Engineer: A lone arginine stands out at this site on the target, a RidA family protein from Alphaproteobacteria.

The target sequence is: MLEPISPNPESDAKLAYSQGMVVRGETRTLYISGQVAADAAGQVAPDFEGQVRQVWTNLIGVLSAANMKVTDLIKVTAFLTDTKDFPVYVKLRAEFLSGHKPTSTLLVVSALARPEWKIEVEAVAVSTSG

The starting nanobody is: QVQLQESGGGLVQPGGSLRLSCAASGLTDLIGAMGWFRQAPGKEREFVAMIDWVFGSTDYADSVKGRFTISRDNGKNTVYLQMDSLKPEDTAVYYCAAREFDPLRQELNEKFASWGQGTQVTVSS

Here is the predicted structure of the unmutated complex.
Amino acid sequence: MLEPISPNPESDAKLAYSQGMVVRGETRTLYISGQVAADAAGQVAPDFEGQVRQVWTNLIGVLSAANMKVTDLIKVTAFLTDTKDFPVYVKLRAEFLSGHKPTSTLLVVSALARPEWKIEVEAVAVSTSG
Amino acid sequence: QVQLQESGGGLVQPGGSLRLSCAASGLTDLIGAMGWFRQAPGKEREFVAMIDWVFGSTDYADSVKGRFTISRDNGKNTVYLQMDSLKPEDTAVYYCAAREFDPLRQELNEKFASWGQGTQVTVSS
């Protein structure tokens, strides 16, 4: 169903993500738009940790609306605005993923669409069940 | 790379105090934790204290709890070790160390990989 792929299994076992994932069989594929740090009221936390928690809450909300779970994630792309935030992000990401290792791209960009946004996350998920 | 430079070592009497500083330079944006280790003559290097960048939590070796305090400058790449109630057993070379985010692994390194050159602390009457 979901098969993690590693060209170098011993060294790749140390990664917080999978190098690749193969999807087999009949599936539903969910493409998740970039989630930003705004809550339902449009409020954005002033600190990076608060923004990460809101982005992942929003992402999980999209998964839930599709009857999917975090373990259905196959690709996560995170856009940060400051390299100093990487250690905080990867610790919080690990908390939300609970040992699940989707494929991952992690970037710093010069800006997001609003200057107060410190993080945006887009993703792809797949499930075999409705 | 992160470069670390300790300062503040010296000679002090038992019961006295010293404050060590460690300034980080280079690729400091990748630092996820900093700490202090020490090595007495003829002994293995041992952990003293650390401070985590993620949530600011601190950890101490049992032998220094209540006497030593680790702290960091707000917005700067400097950590301090305040050493109070010093004992002759605290005599050692004190090393600053850092744990860095690894961009390829997308994870904070488990081990301290960047080290300073050390600063001597001597507690003697």

How do they meet?

Analyst: That arginine, Arg93, hydrogen-bonds to the binder's Gln106 in CDR3, a loop that also follows the target backbone from Lys14 to Tyr17. CDR1 and CDR2 rest on the target helix between Thr83 and Lys91. All structures and binding changes here are computed predictions, not experimental observations.

Engineer: What does the first step, D29W/L30Y/V54E, do?

Analyst: The binder's Asp29 hydrogen-bonds to target Thr83 and pairs with Lys84, Leu30 grazes Phe86 and Pro87, and Val54 rests against Pro87, Val88 and Lys91. The variant is predicted to bind more weakly, so the start remains our reference, the best design so far. No reliable pose emerges to explain why.

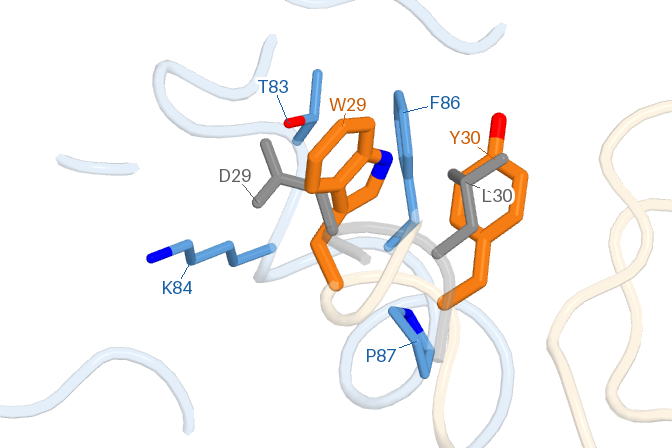
D29W/L30Y is shown near target Thr83, Lys84, Phe86 and Pro87, with old side chains gray, new ones orange and target residues blue. Each close-up shows one of several predicted models, with close polar atoms joined by dashes; the text follows the consensus of the predictions, so the two can differ.

Engineer: And F101M/L108F, in CDR3?

Analyst: Phe101 lies against target Phe86, Val90 and Leu106, while Leu108 hardly reaches Val90 and Lys91. The pair is computed to be favorable and becomes the reference. Met101 contacts Phe86, Pro87 and Val90, and Phe108 covers Pro87 and Lys91. A flexible chain and a broad ring may together fit this largely nonpolar helix face better.

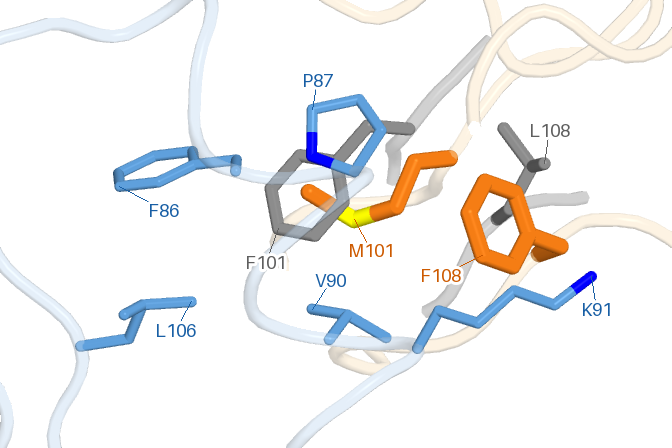
F101M/L108F is shown with target Phe86, Pro87, Val90, Lys91 and Leu106.

Engineer: What about D29E/F55V/E107L?

Analyst: Asp29 sits against target Thr83 and Lys84, CDR2's Phe55 now leans on Lys91, and Glu107 skims Lys14, Ala16 and Val90. Predicted binding is much weaker, and the edits are dropped. The variant cannot be placed confidently, leaving the cause open.

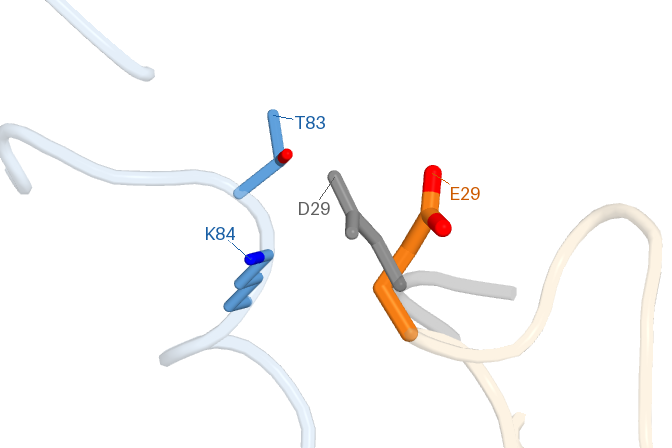
D29E is shown beside target Thr83 and Lys84.

Engineer: How does L104V/R105P fare?

Analyst: Leu104 makes a backbone hydrogen bond to target Tyr17. Arg105 touches Lys14 and Leu15 and hydrogen-bonds to the backbones of Lys14 and Ala16. The calculation strongly disfavors this step, and the reference stays. There is no dependable pose, though proline lacks an amide hydrogen and could disrupt the backbone pairing.

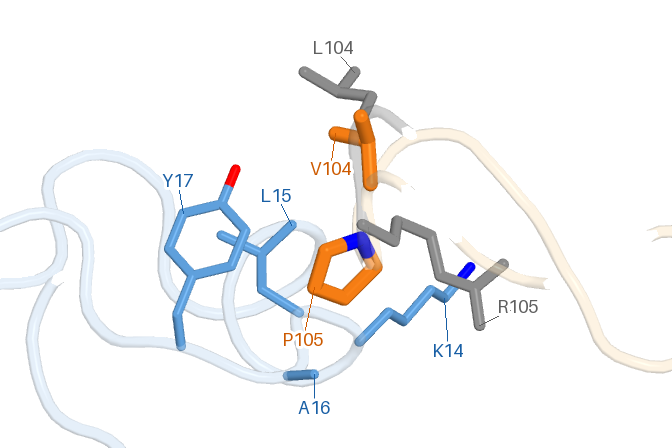
L104V/R105P is laid onto the earlier pose beside target Lys14 through Tyr17.

Engineer: And two asparagines, D29N/L104N?

Analyst: These replace Asp29, by target Thr83 and Lys84, and Leu104, by Tyr17. The variant is predicted to bind far more weakly and is set aside. Its placement is too uncertain for contacts to explain the loss.

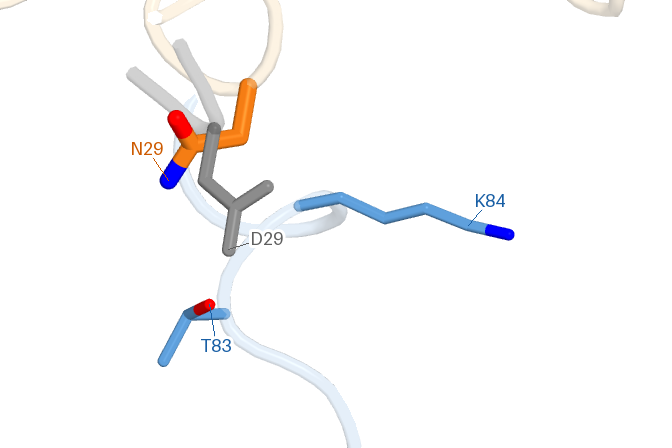
D29N is shown with target Thr83 and Lys84.

Engineer: What happens with F55D/Q106E?

Analyst: Phe55 touches target Lys91. Gln106 lies among Tyr17, Arg93 and Leu106, hydrogen-bonding to Arg93 and Ser104. Predicted binding is stronger, giving a new reference. Asp55 forms a salt bridge with Lys91, and Glu106 forms one with Arg93 while keeping the Ser104 bond. Charge pairing plausibly helps, though neither edit is isolated.

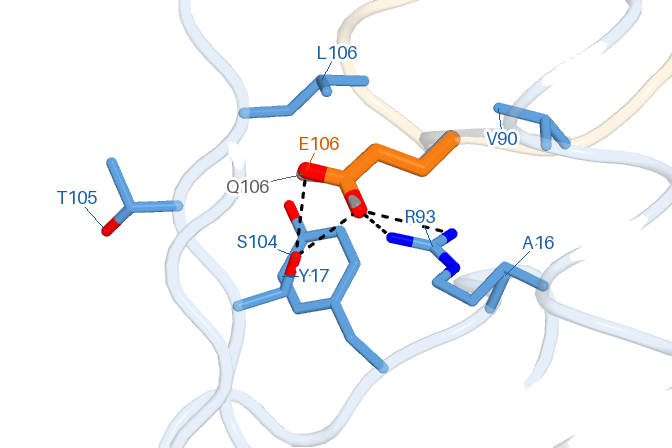
Q106E is shown among target Tyr17, Arg93, Ser104 and Leu106.

Engineer: What of G32Y/D55F/R105L?

Analyst: Gly32 in CDR1 has no steady contact, Asp55 pairs with target Lys91, and Arg105 runs along Lys14 to Ala16. The calculation favors this set, and it carries forward. Tyr32 just brushes Pro87. Leu105 keeps the Ala16 backbone bond and contact with Lys14 and Leu15. Lys91 loses its salt bridges to binder Asp52 and Asp55, but touches Phe55 and gains a hydrogen bond with Val54's backbone. Those bridges seem dispensable here.

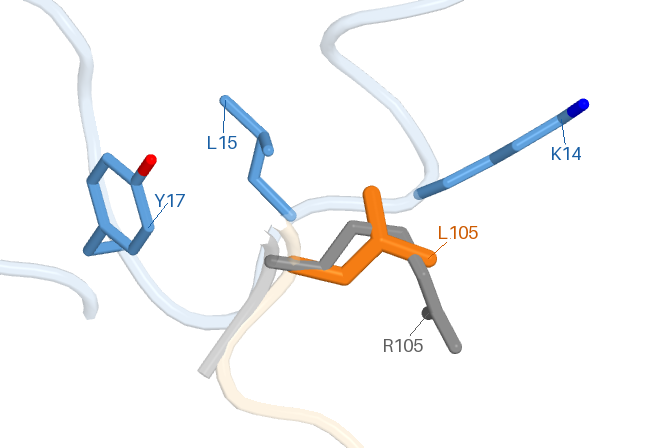
R105L is shown beside target Lys14, Leu15 and Tyr17.

Engineer: And D29E/L30R/L104Y?

Analyst: Asp29 adjoins target Thr83 and Lys84, Leu30 now rests on Phe86 and Pro87, and Leu104 bonds to Tyr17. The step is computed to be very unfavorable and is discarded. Arginine may suit that nonpolar patch poorly, but there is no trustworthy pose to check.

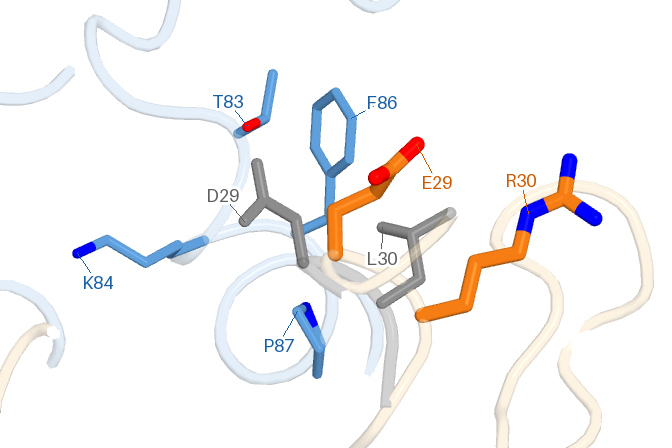
D29E/L30R is shown with target Thr83, Lys84, Phe86 and Pro87.

Engineer: How about D29L/F108Y?

Analyst: Asp29 has the same neighbors, and Phe108 spans target Pro87, Val90 and Lys91. Predicted binding is far weaker, so the reference holds. Without a credible pose, burying a hydroxyl and losing the aspartate both remain possible causes.

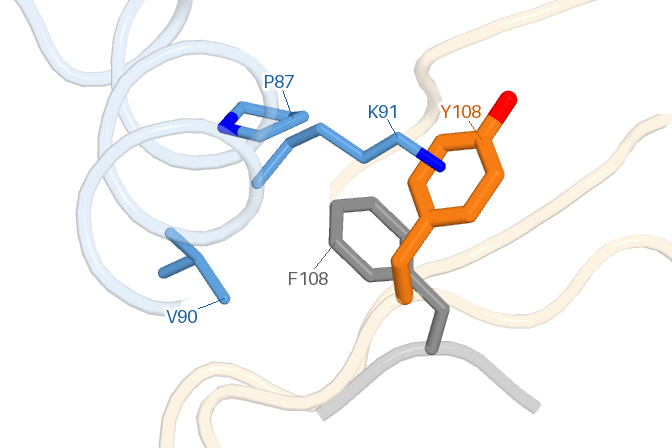
F108Y is shown against target Pro87, Val90 and Lys91.

Engineer: What does E106M/E107K do?

Analyst: Glu106 pairs with target Arg93 and hydrogen-bonds to Ser104, while Glu107 only skims Lys14, Ala16 and Val90. This variant is predicted to bind more tightly and becomes the reference. Met106 gives up those polar bonds and nestles among target Tyr17, Val90, Arg93, Ser104 and Leu106. Lys107 contacts Lys14 and Ala16 and hydrogen-bonds to Lys14's backbone. Fuller packing, the new bond, or both could account for it.

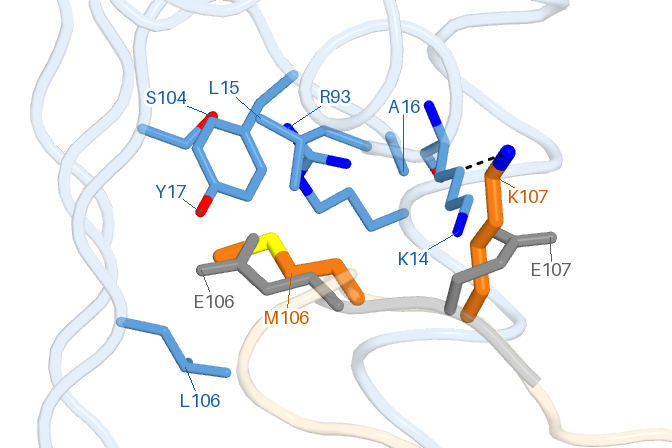
E106M/E107K is shown with target Lys14, Ala16, Tyr17, Arg93, Ser104 and Leu106.

Engineer: And D29Q/M106E?

Analyst: Asp29 touches target Thr83 and Lys84, close to the like-charged Asp82, and Met106 occupies the pocket by Arg93. The calculation heavily disfavors the pair, so neither is kept. Gln29 retains the packing and Glu106 regains its salt bridge, but Glu106 does not pack against Val90, and binder Leu30 leaves Phe86. Lost nonpolar contact may outweigh the charge pairing.

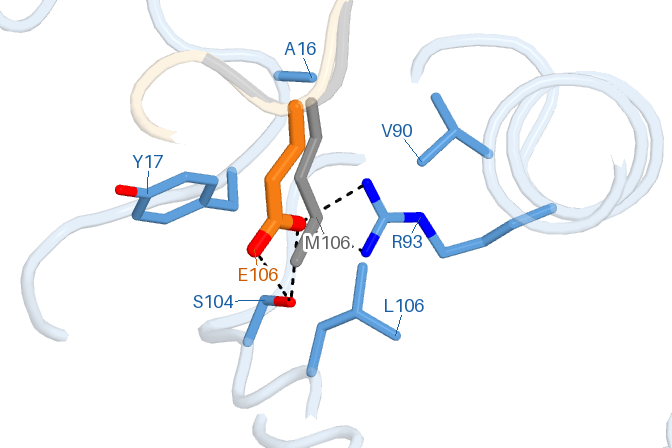
M106E is shown among target Tyr17, Val90, Arg93, Ser104 and Leu106.

Engineer: What follows from L105I/F108S?

Analyst: Leu105 touches target Lys14 and bonds to Ala16, while Phe108 covers Pro87, Val90 and Lys91. Predicted binding is much weaker, and the reference is unchanged. Ile105 keeps the backbone bond and shifts to Leu15, but Ser108 scarcely reaches Lys91. Uncovering the helix is a likely cost, though isoleucine may contribute.

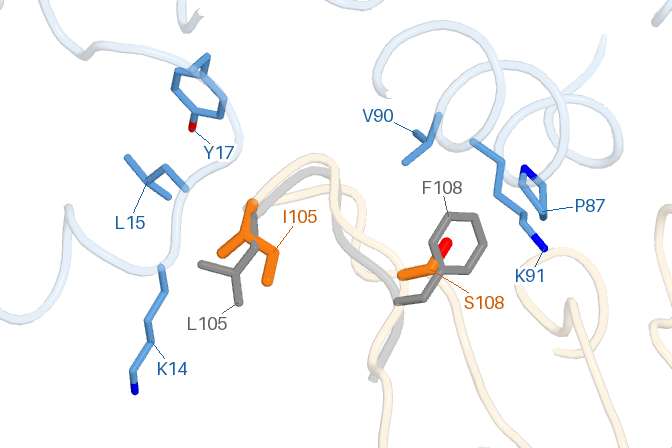
L105I/F108S is shown with target Lys14, Leu15, Pro87, Val90 and Lys91.

Engineer: How does D29E/L30V/L104V compare?

Analyst: Asp29 meets target Thr83 and Lys84, Leu30 meets Phe86, and Leu104 bonds to Tyr17. The set is computed to be unfavorable and is dropped. Glu29 and Val104 preserve those contacts, but the shorter Val30 loses Phe86, which may explain the decline.

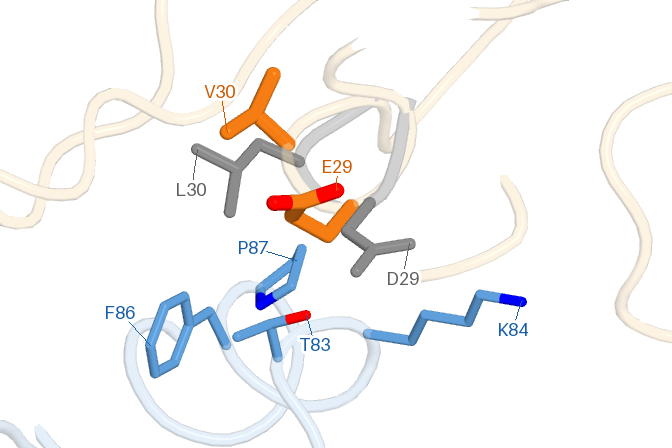
D29E/L30V is shown near target Thr83, Lys84, Phe86 and Pro87.

Engineer: And Y32L/L105I?

Analyst: Tyr32 grazes target Pro87, and Leu105 lies along Lys14 and Ala16. The variant is predicted to bind much more weakly, so both residues stay. No convincing pose results. Both steps containing Ile105 lose heavily, hinting that branching near the backbone fits poorly, though neither isolates it.

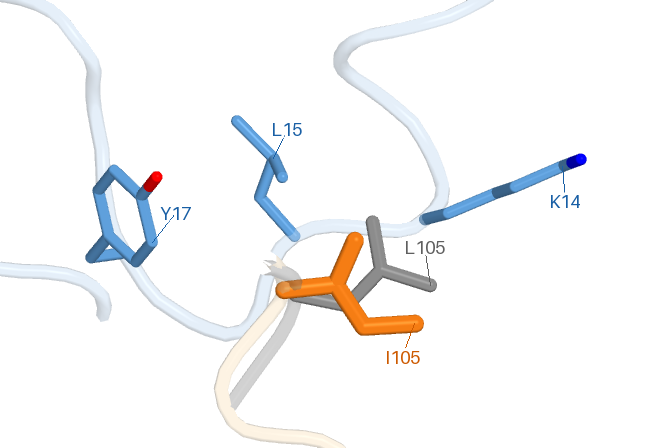
L105I is shown beside target Lys14, Leu15 and Tyr17.

Engineer: What about D29S/M101V?

Analyst: Asp29 contacts target Thr83 and Lys84, and Met101 contacts Phe86, Pro87 and Val90. This step is disfavored by the calculation and not adopted. Ser29 keeps both neighbors, while Val101 loses Phe86, perhaps because it is too short.

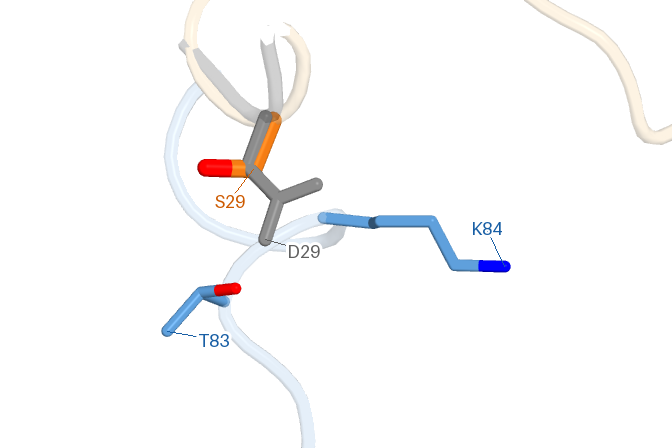
D29S is shown with target Thr83 and Lys84.

Engineer: And D29R/L30Y/L105F?

Analyst: Asp29 rests on target Thr83 and Lys84, Leu30 on Phe86, and Leu105 on Lys14. Predicted binding is far weaker, and the reference stands. Tyr30 keeps Phe86 and Phe105 adds Leu15, but Arg29 loses Lys84, possibly through charge repulsion, and binder Met106 loses target Ser104.

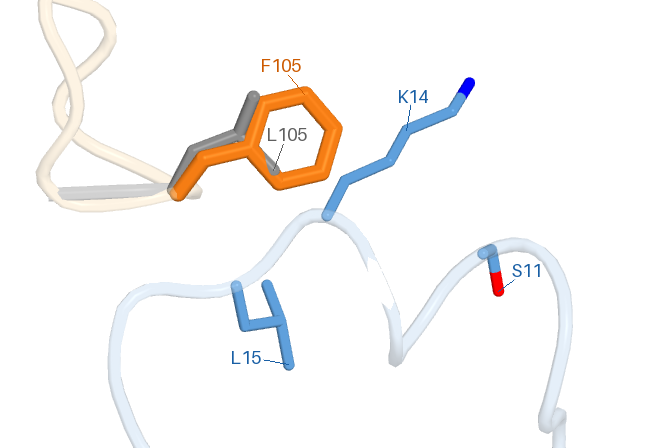
L105F is shown near target Ser11, Lys14 and Leu15.

Engineer: Which design is best overall?

Analyst: The one carrying G32Y/F101M/R105L/Q106M/E107K/L108F is predicted to bind much more tightly than the start, with moderate confidence in its interface.

Its sequence is: QVQLQESGGGLVQPGGSLRLSCAASGLTDLIYAMGWFRQAPGKEREFVAMIDWVFGSTDYADSVKGRFTISRDNGKNTVYLQMDSLKPEDTAVYYCAAREMDPLLMKFNEKFASWGQGTQVTVSS

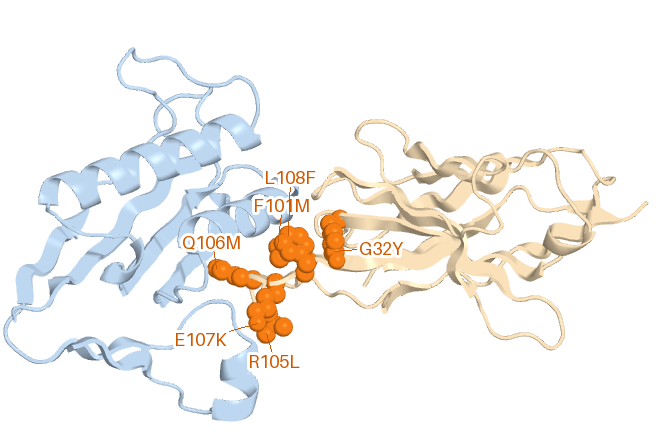
The final complex shows the target in pale blue and the binder in pale orange, with side chains that differ from the start as orange spheres.

Engineer: So what does this target want from a binder?

Analyst: The predictions favor nonpolar cover of the target helix from Phe86 to Lys91, supplied by binder Leu30, Val54, Phe55, Met101 and Phe108. They also favor a CDR3 that hydrogen-bonds along target Lys14 to Tyr17, through the backbones of Leu104 and Leu105 and through Lys107. Alongside that lysine, a flexible, nonpolar Met106 suits the pocket by Arg93.

They disfavor variants with smaller side chains at binder positions 30, 101 or 108, proline or isoleucine at 105, or a replacement for Leu104. Every variant lacking Asp29 also loses, despite the nearby target Asp82, and the contacts do not fully explain why. Since the edits always come in groups, each single-position preference remains an inference.